Recognition of the penicillinase repressor by a helical minibinder

The site on the bacterial penicillinase repressor poses a mixed chemical problem. Its helices expose aliphatic and aromatic side chains with charged groups close by, so a partner must cover the nonpolar surface without leaving those charges stranded away from water. The binder here has 65 residues and three helices.

Target sequence: MSSKEKPPLSDLENKVMSIVWNLQEATADQVRQQLEASQSLKDSTVRTILRRLETKGYVSHRVEGRTYIYAPRERSQNVAADAVRSIIERFCGGSIEALLVGMVDREVISPEKLEELAAKIAQQEKQTRPTDPGKSDRT

Starting binder: SEKELAKAIILILAEIVEALVEYEENGKEFDYSGFSEEDASLLSFMVNNFDVSREVFKEEYEKLQ

All structures are computed, and each change in binding reflects a model's assessment of the interface rather than a measurement. Every step makes substitutions in the parent, meaning the best binder so far.

1. The binder is altered by Leu42Glu, and its predicted grip on the target tightens. In helix 2, leucine lies against the target's Ile87 and Arg90. Glutamate keeps both contacts and adds a salt bridge to Arg90, the likely source of the gain. The variant becomes the parent.

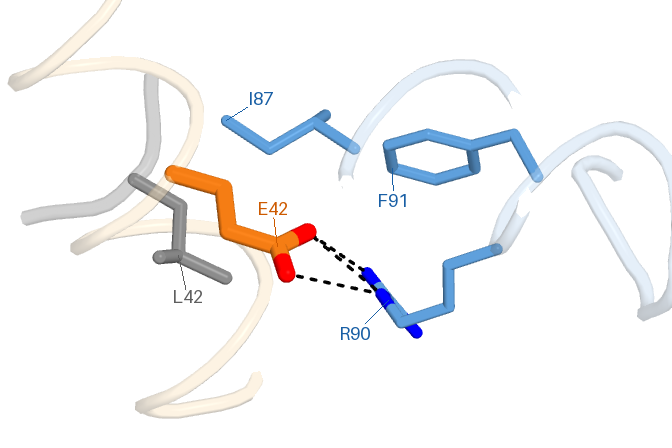
Leu42Glu beside target Ile87, Arg90 and Phe91, with the old side chain gray, the new one orange and target residues blue. These views use one predicted model apiece and draw its polar contacts as dashes; the discussion ignores those that don't recur across predictions.

2. Upon Asn48Tyr, the complex is predicted to form less readily. Neither side chain at this helix 2 position touches the target consistently, so local contacts do not explain the loss. The binder shifts, its Leu5 leaving target Ile121 and Gln124 for Cys92. The parent stands.

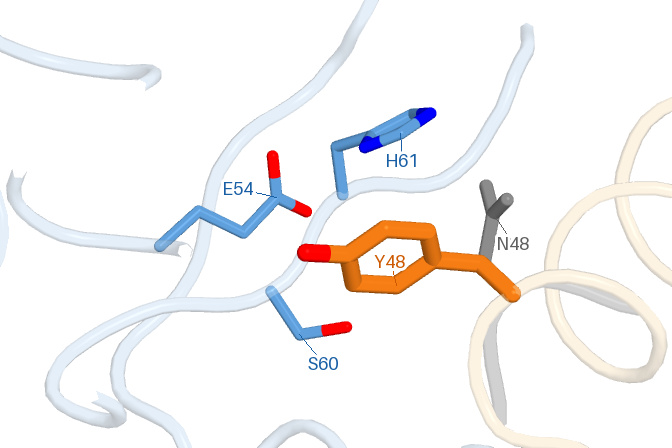
Asn48Tyr with target Glu54, Ser60 and His61, the old binder overlaid on the new pose.

3. The affinity of Leu5Tyr + Asp31Thr + Glu42Asp is estimated to be far below the parent's, and no reliable complex emerges. In the parent, Leu5 meets target Ile121 and Gln124, Asp31 makes a backbone hydrogen bond with target Arg106, and Glu42 pairs with target Arg90. A shorter acid might reach that arginine poorly, but the effects cannot be separated.

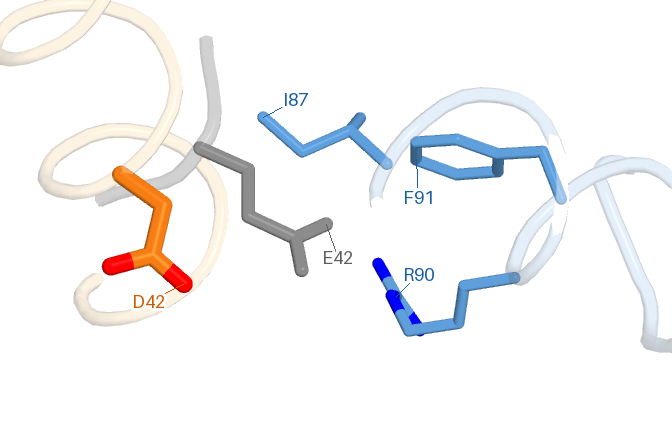
Glu42Asp overlaid on the parent's pose, with target Ile87, Arg90 and Phe91.

4. The Ile16Lys + Phe35Tyr + Asn48Tyr variant is predicted to bind more tightly than the parent. Lys16 in helix 1 keeps isoleucine's contacts with target Leu99 and Met103, plausibly through its hydrocarbon stem. Loop residue 35, formerly against target Leu99, Gly102, Met103 and Arg106, now only grazes Gly102 and Met103. The pose shifts, and Tyr48 settles against target Asp11, Asn14 and Lys15, hydrogen-bonding to Asp11. Since Asn48Tyr alone fared worse, the gain belongs to the combination, which is carried forward whole.

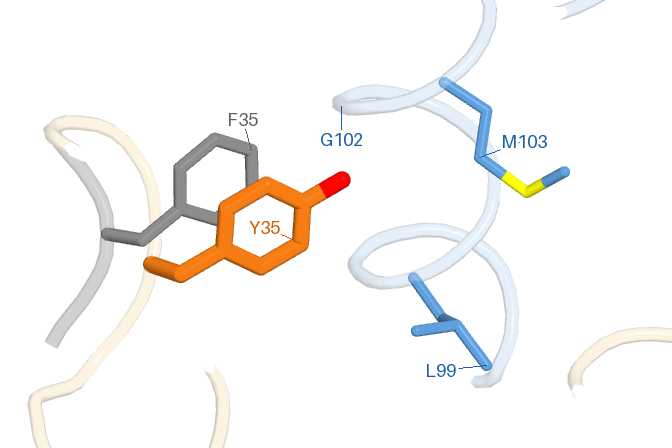
Phe35Tyr with target Leu99, Gly102 and Met103, the old binder overlaid on the new pose.

5. Ile12Thr loosens the modelled grip. From helix 1, isoleucine reaches target Leu99, Leu100, Met103, Leu117 and Ile121. As the binder shifts, threonine keeps Met103 and Leu117 and picks up Ile109, but loses the rest. A smaller, polar side chain probably suits this oily cluster poorly, and Ile12 stays.

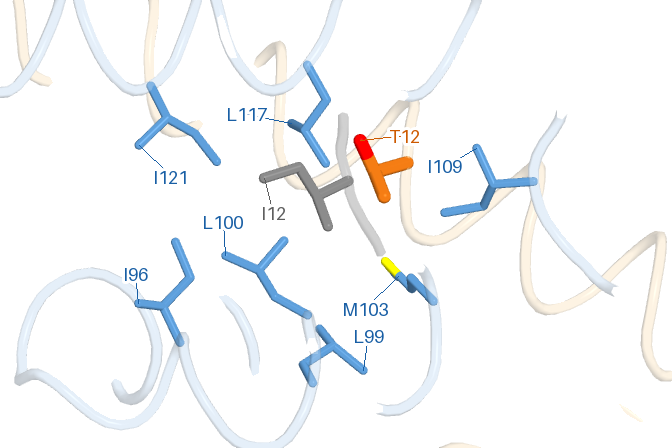
Ile12Thr among target Leu99, Leu100, Met103, Ile109, Leu117 and Ile121.

6. With Tyr23Trp, the complex is expected to form less readily. The helix 1 tyrosine only brushes target Arg106, and tryptophan finds no lasting partner. So small a change in contacts hardly explains the result. Tyr23 is retained.

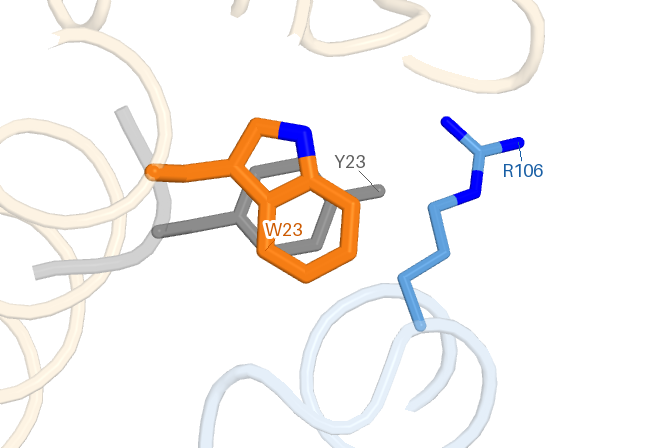
Tyr23Trp near target Arg106.

7. For Ile12Tyr + Tyr35Ser + Asp39Gln, estimated affinity falls far below the parent's, and the model cannot place the binder with confidence. Tyrosine may crowd the cluster around Ile12, serine removes a ring that was only lightly engaged, and glutamine lacks the charge that pairs Asp39 with target Arg90. Any of these could contribute, and none is kept.

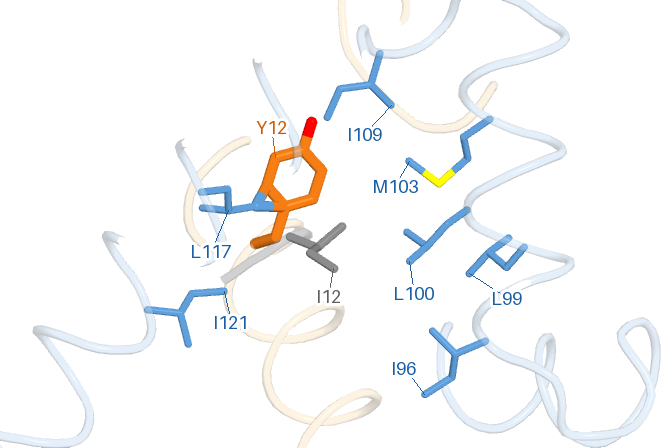
Ile12Tyr among target Ile96, Leu99, Leu100, Met103, Leu117 and Ile121.

8. The Val56Ala variant is predicted to bind much less tightly, with no dependable pose. Valine in helix 3 rests on target Gln77, Ala80 and Ala81. Those alanines project very little, so the binder presumably has to supply the bulk that closes the gap. Val56 remains.

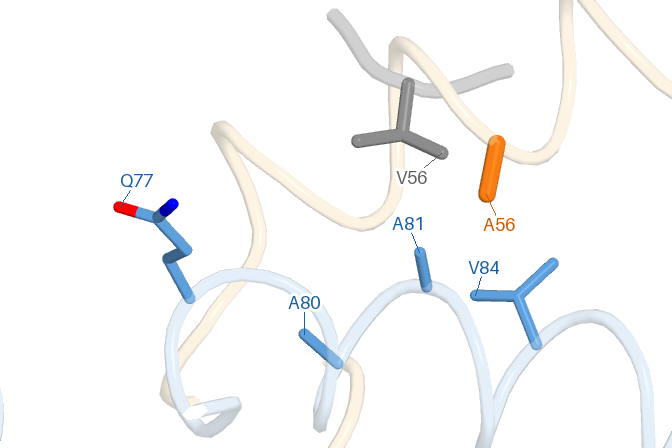
Val56Ala facing target Gln77, Ala80, Ala81 and Val84.

9. The binder is altered by Phe45Ile, and its computed grip loosens greatly. The parent's helix 2 ring contacts target Trp21, Val79 and Ala80, whereas the variant has no settled position. Isoleucine is also hydrophobic, which suggests that the ring's reach and flat face matter. Phe45 is kept.

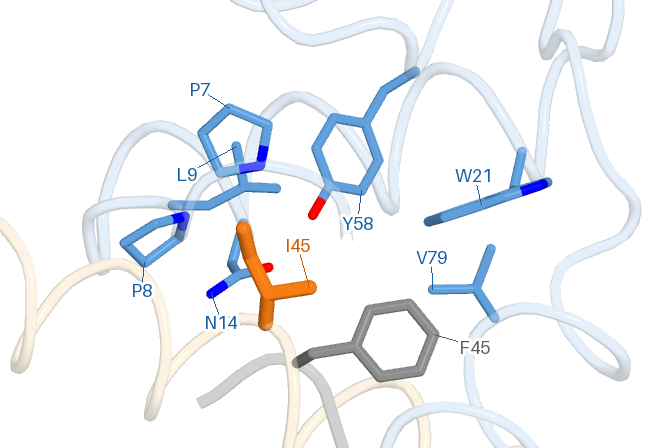
Phe45Ile overlaid on the parent's pose, with target residues including Leu9, Asn14, Trp21 and Val79.

10. Upon Met46Val, the complex is predicted to form far less readily, and its geometry is uncertain. Methionine extends from helix 2 to target Ala83 and Val84. Valine may be too short to follow, and its branching near the backbone is less suited to a helix. The parent stands.

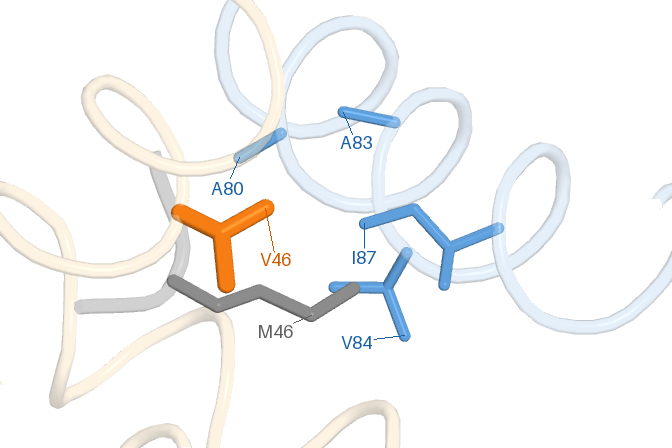
Met46Val facing target Ala80, Ala83, Val84 and Ile87.

11. The affinity of Glu4Asp + Leu20Ile + Ser44Glu is estimated to be much lower than the parent's. In a shifted pose, helix 1 residues 4 and 20 retain only glancing contact with target Thr128 and Val108, respectively. Ser44 in helix 2 hydrogen-bonds to target Asp11 and Asn14, but glutamate engages neither. Repulsion from Asp11 is plausible, though not isolated here. The set is discarded.

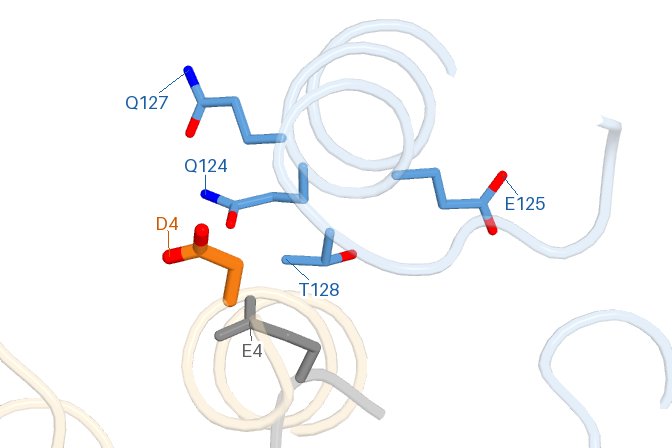
Glu4Asp near target Gln124, Glu125, Gln127 and Thr128.

12. The Met46Glu variant is predicted to bind far less tightly, and yields no trustworthy complex. A carboxylate in methionine's place would face target Ala83 and Val84, which offer nothing to repay the cost of shedding its water. The substitution is dropped.

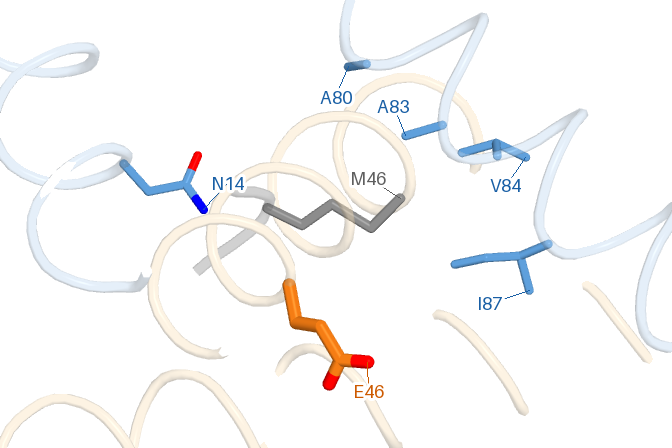
Met46Glu overlaid on the parent's pose, with target Ala80, Ala83, Val84 and Ile87.

13. Met46Phe tightens the predicted grip. The ring keeps methionine's contacts with target Ala83 and Val84 and extends to Ala80 and Ile87. Elsewhere, binder Lys16 gains a hydrogen bond to the backbone of target Leu99. Taken with the valine and glutamate results, this suggests that position 46 needs a large nonpolar side chain. The variant becomes the parent.

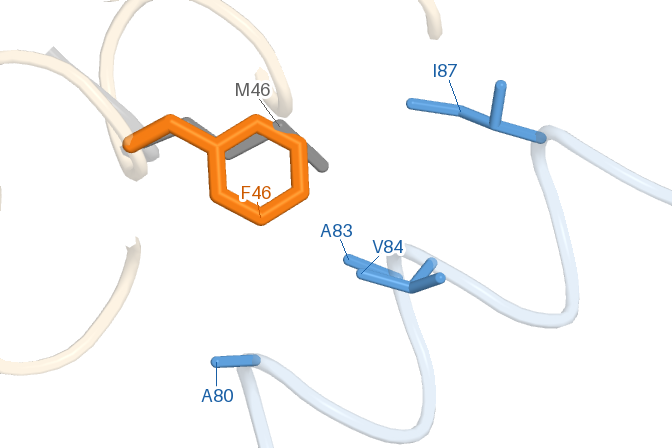
Met46Phe facing target Ala80, Ala83, Val84 and Ile87.

14. With Ile12Thr + Asp39Ile + Phe57Met, the complex is expected to form much less readily, and no clear pose is found. In the parent, Ile12 meets target Leu99, Leu100 and Ile121, Asp39 pairs with target Arg90, and Phe57 covers target Val84. Ile12Thr was unfavorable alone in an earlier parent, but its share here is unknown. None is adopted.

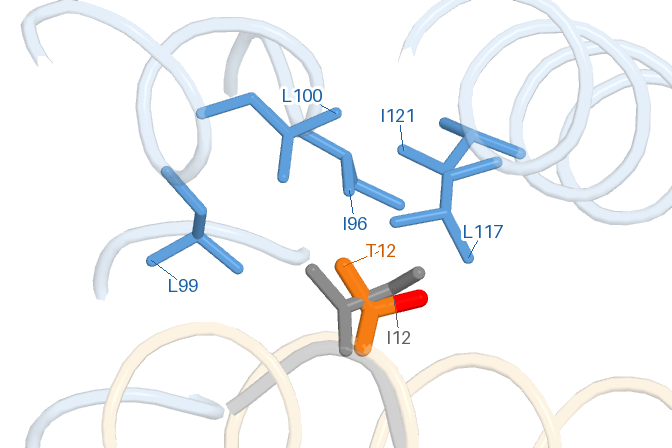
Ile12Thr overlaid on the parent's pose, with target Ile96, Leu99, Leu100, Leu117 and Ile121.

15. Estimated affinity for Asp31Asn + Glu38His + Ser41Gly is far below the parent's, with the binder's placement in doubt. The set removes the charges that pair Asp31 with target Arg106 and Glu38 with target Arg90. It also deletes the Ser41 hydroxyl, which bonds to the backbone of target Leu9, and glycine may destabilize helix 2. No single cause can be assigned, and the parent stands.

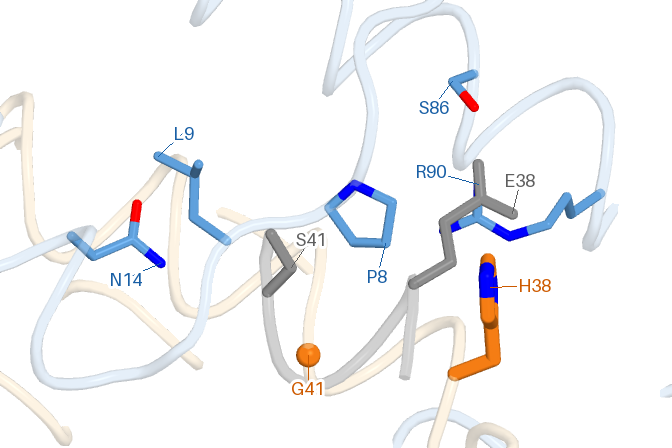
Glu38His and Ser41Gly overlaid on the parent's pose, with target Pro8, Leu9, Asn14, Ser86 and Arg90.

16. The Glu38Asn + Asp39Glu + Tyr48Leu variant is predicted to bind much less tightly, without a credible pose. Of the parent's acids 38 and 39, both paired with target Arg90, one is neutralized and the other lengthened. Leucine also cannot make Tyr48's hydrogen bond to target Asp11. These effects are confounded, and the set is rejected.

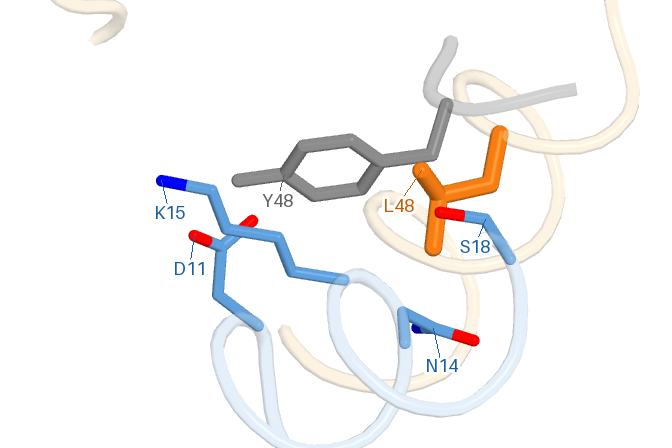
Tyr48Leu overlaid on the parent's pose, with target Asp11, Asn14, Lys15 and Ser18.

17. The binder is altered by Val52Ala, and its modelled grip loosens. Valine in helix 3 touches target Ser76 and Gln77, while alanine reaches only Gln77. The bond from binder Lys16 to target Leu99 also disappears, so trimming this residue may disturb the seating of the whole binder. Val52 stays.

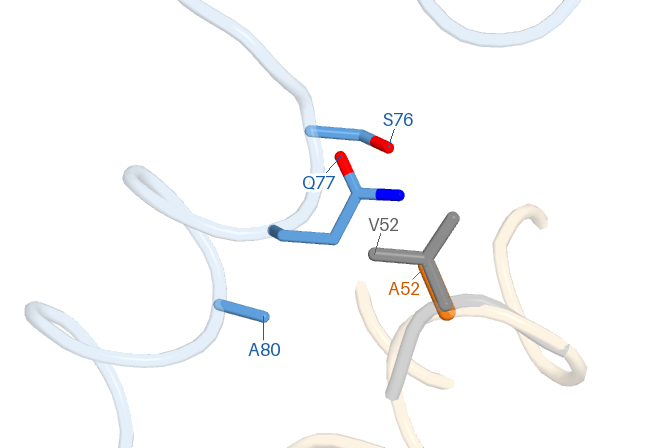
Val52Ala beside target Ser76, Gln77 and Ala80.

18. Upon Glu4Arg + Ala6Ile + Ser44Asp, the complex is predicted to form far less readily, and its arrangement is unresolved. The parent's Glu4 only skims target Gln124. Isoleucine may crowd the contact of Ala6 with target Ile88, and aspartate would bring a like charge to target Asp11, Ser44's partner. The latter echoes step 11, but again is not isolated. The parent is unchanged.

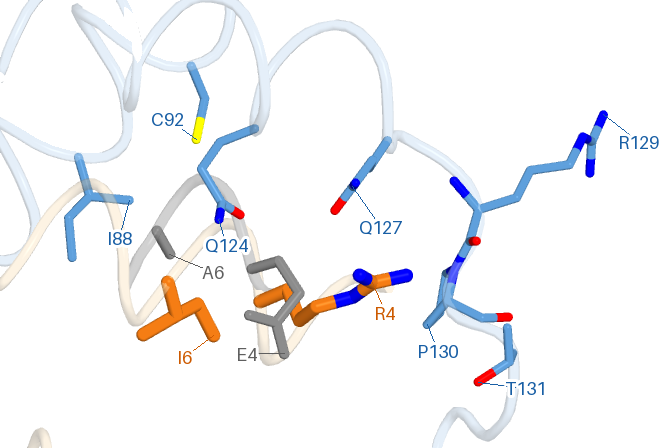
Ala6Ile and Glu4Arg overlaid on the parent's pose, with target residues including Ile88, Cys92, Gln124 and Gln127.

19. The affinity of Tyr48Phe is estimated to be far lower than the parent's, and no confident complex results. Tyrosine lies against target Asp11, Asn14 and Lys15, and phenylalanine differs only by the missing hydroxyl. The hydrogen bond to Asp11 therefore seems important in holding this parent's pose. Tyr48 is kept.

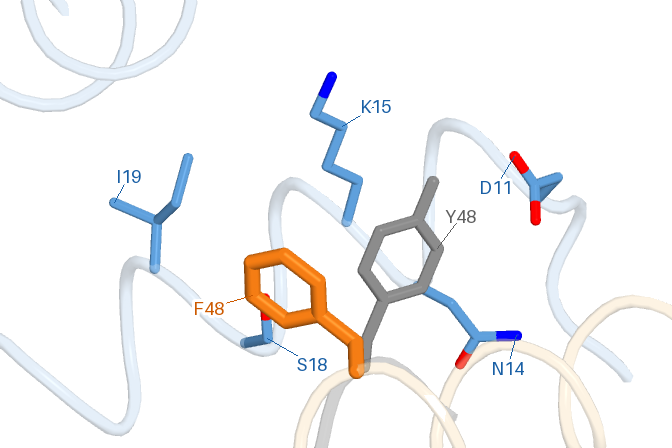
Tyr48Phe overlaid on the parent's pose, with target Asp11, Asn14, Lys15, Ser18 and Ile19.

The best design overall is that of step 13, carrying Ile16Lys + Phe35Tyr + Leu42Glu + Met46Phe + Asn48Tyr. It is predicted to bind far better than the starting binder, and its interface is modelled with confidence.

Final binder: SEKELAKAIILILAEKVEALVEYEENGKEFDYSGYSEEDASELSFFVYNFDVSREVFKEEYEKLQ

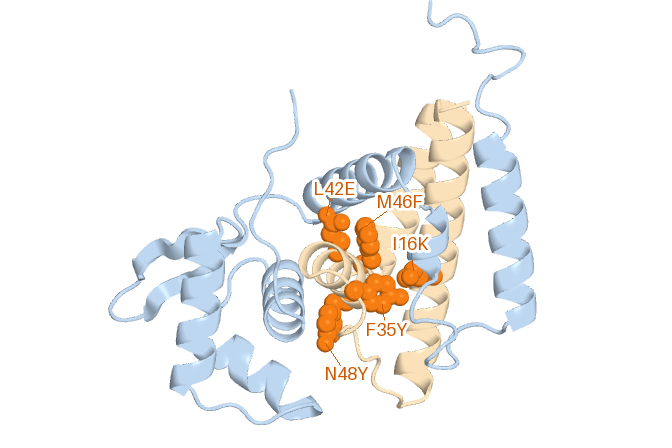
The final complex, with the target pale blue, the binder pale orange and side chains that differ from the start as orange spheres.

For this target, the predictions favor a well-filled nonpolar center. On the binder, that means phenylalanine at 45 against target Trp21 and Val79, phenylalanine at 46 over the target face from Ala80 to Ile87, and valine rather than alanine at 52 and 56. Isoleucine is preferred to threonine at 12, by target Leu99, Leu100 and Ile121.

At the rim they favor matched polar groups: glutamate at binder position 42 for target Arg90 and, in the company of Lys16 and Tyr35, tyrosine at 48 for target Asp11. The binder's Asp31, Glu38 and Asp39 also pair with target arginines, and its Ser41 and Ser44 supply hydrogen bonds, although these were changed only in combinations. The changes to avoid are smaller side chains at the nonpolar contacts, a carboxylate at 46, loss of the Tyr48 hydroxyl and, less certainly, an acid at 44 beside the target's Asp11.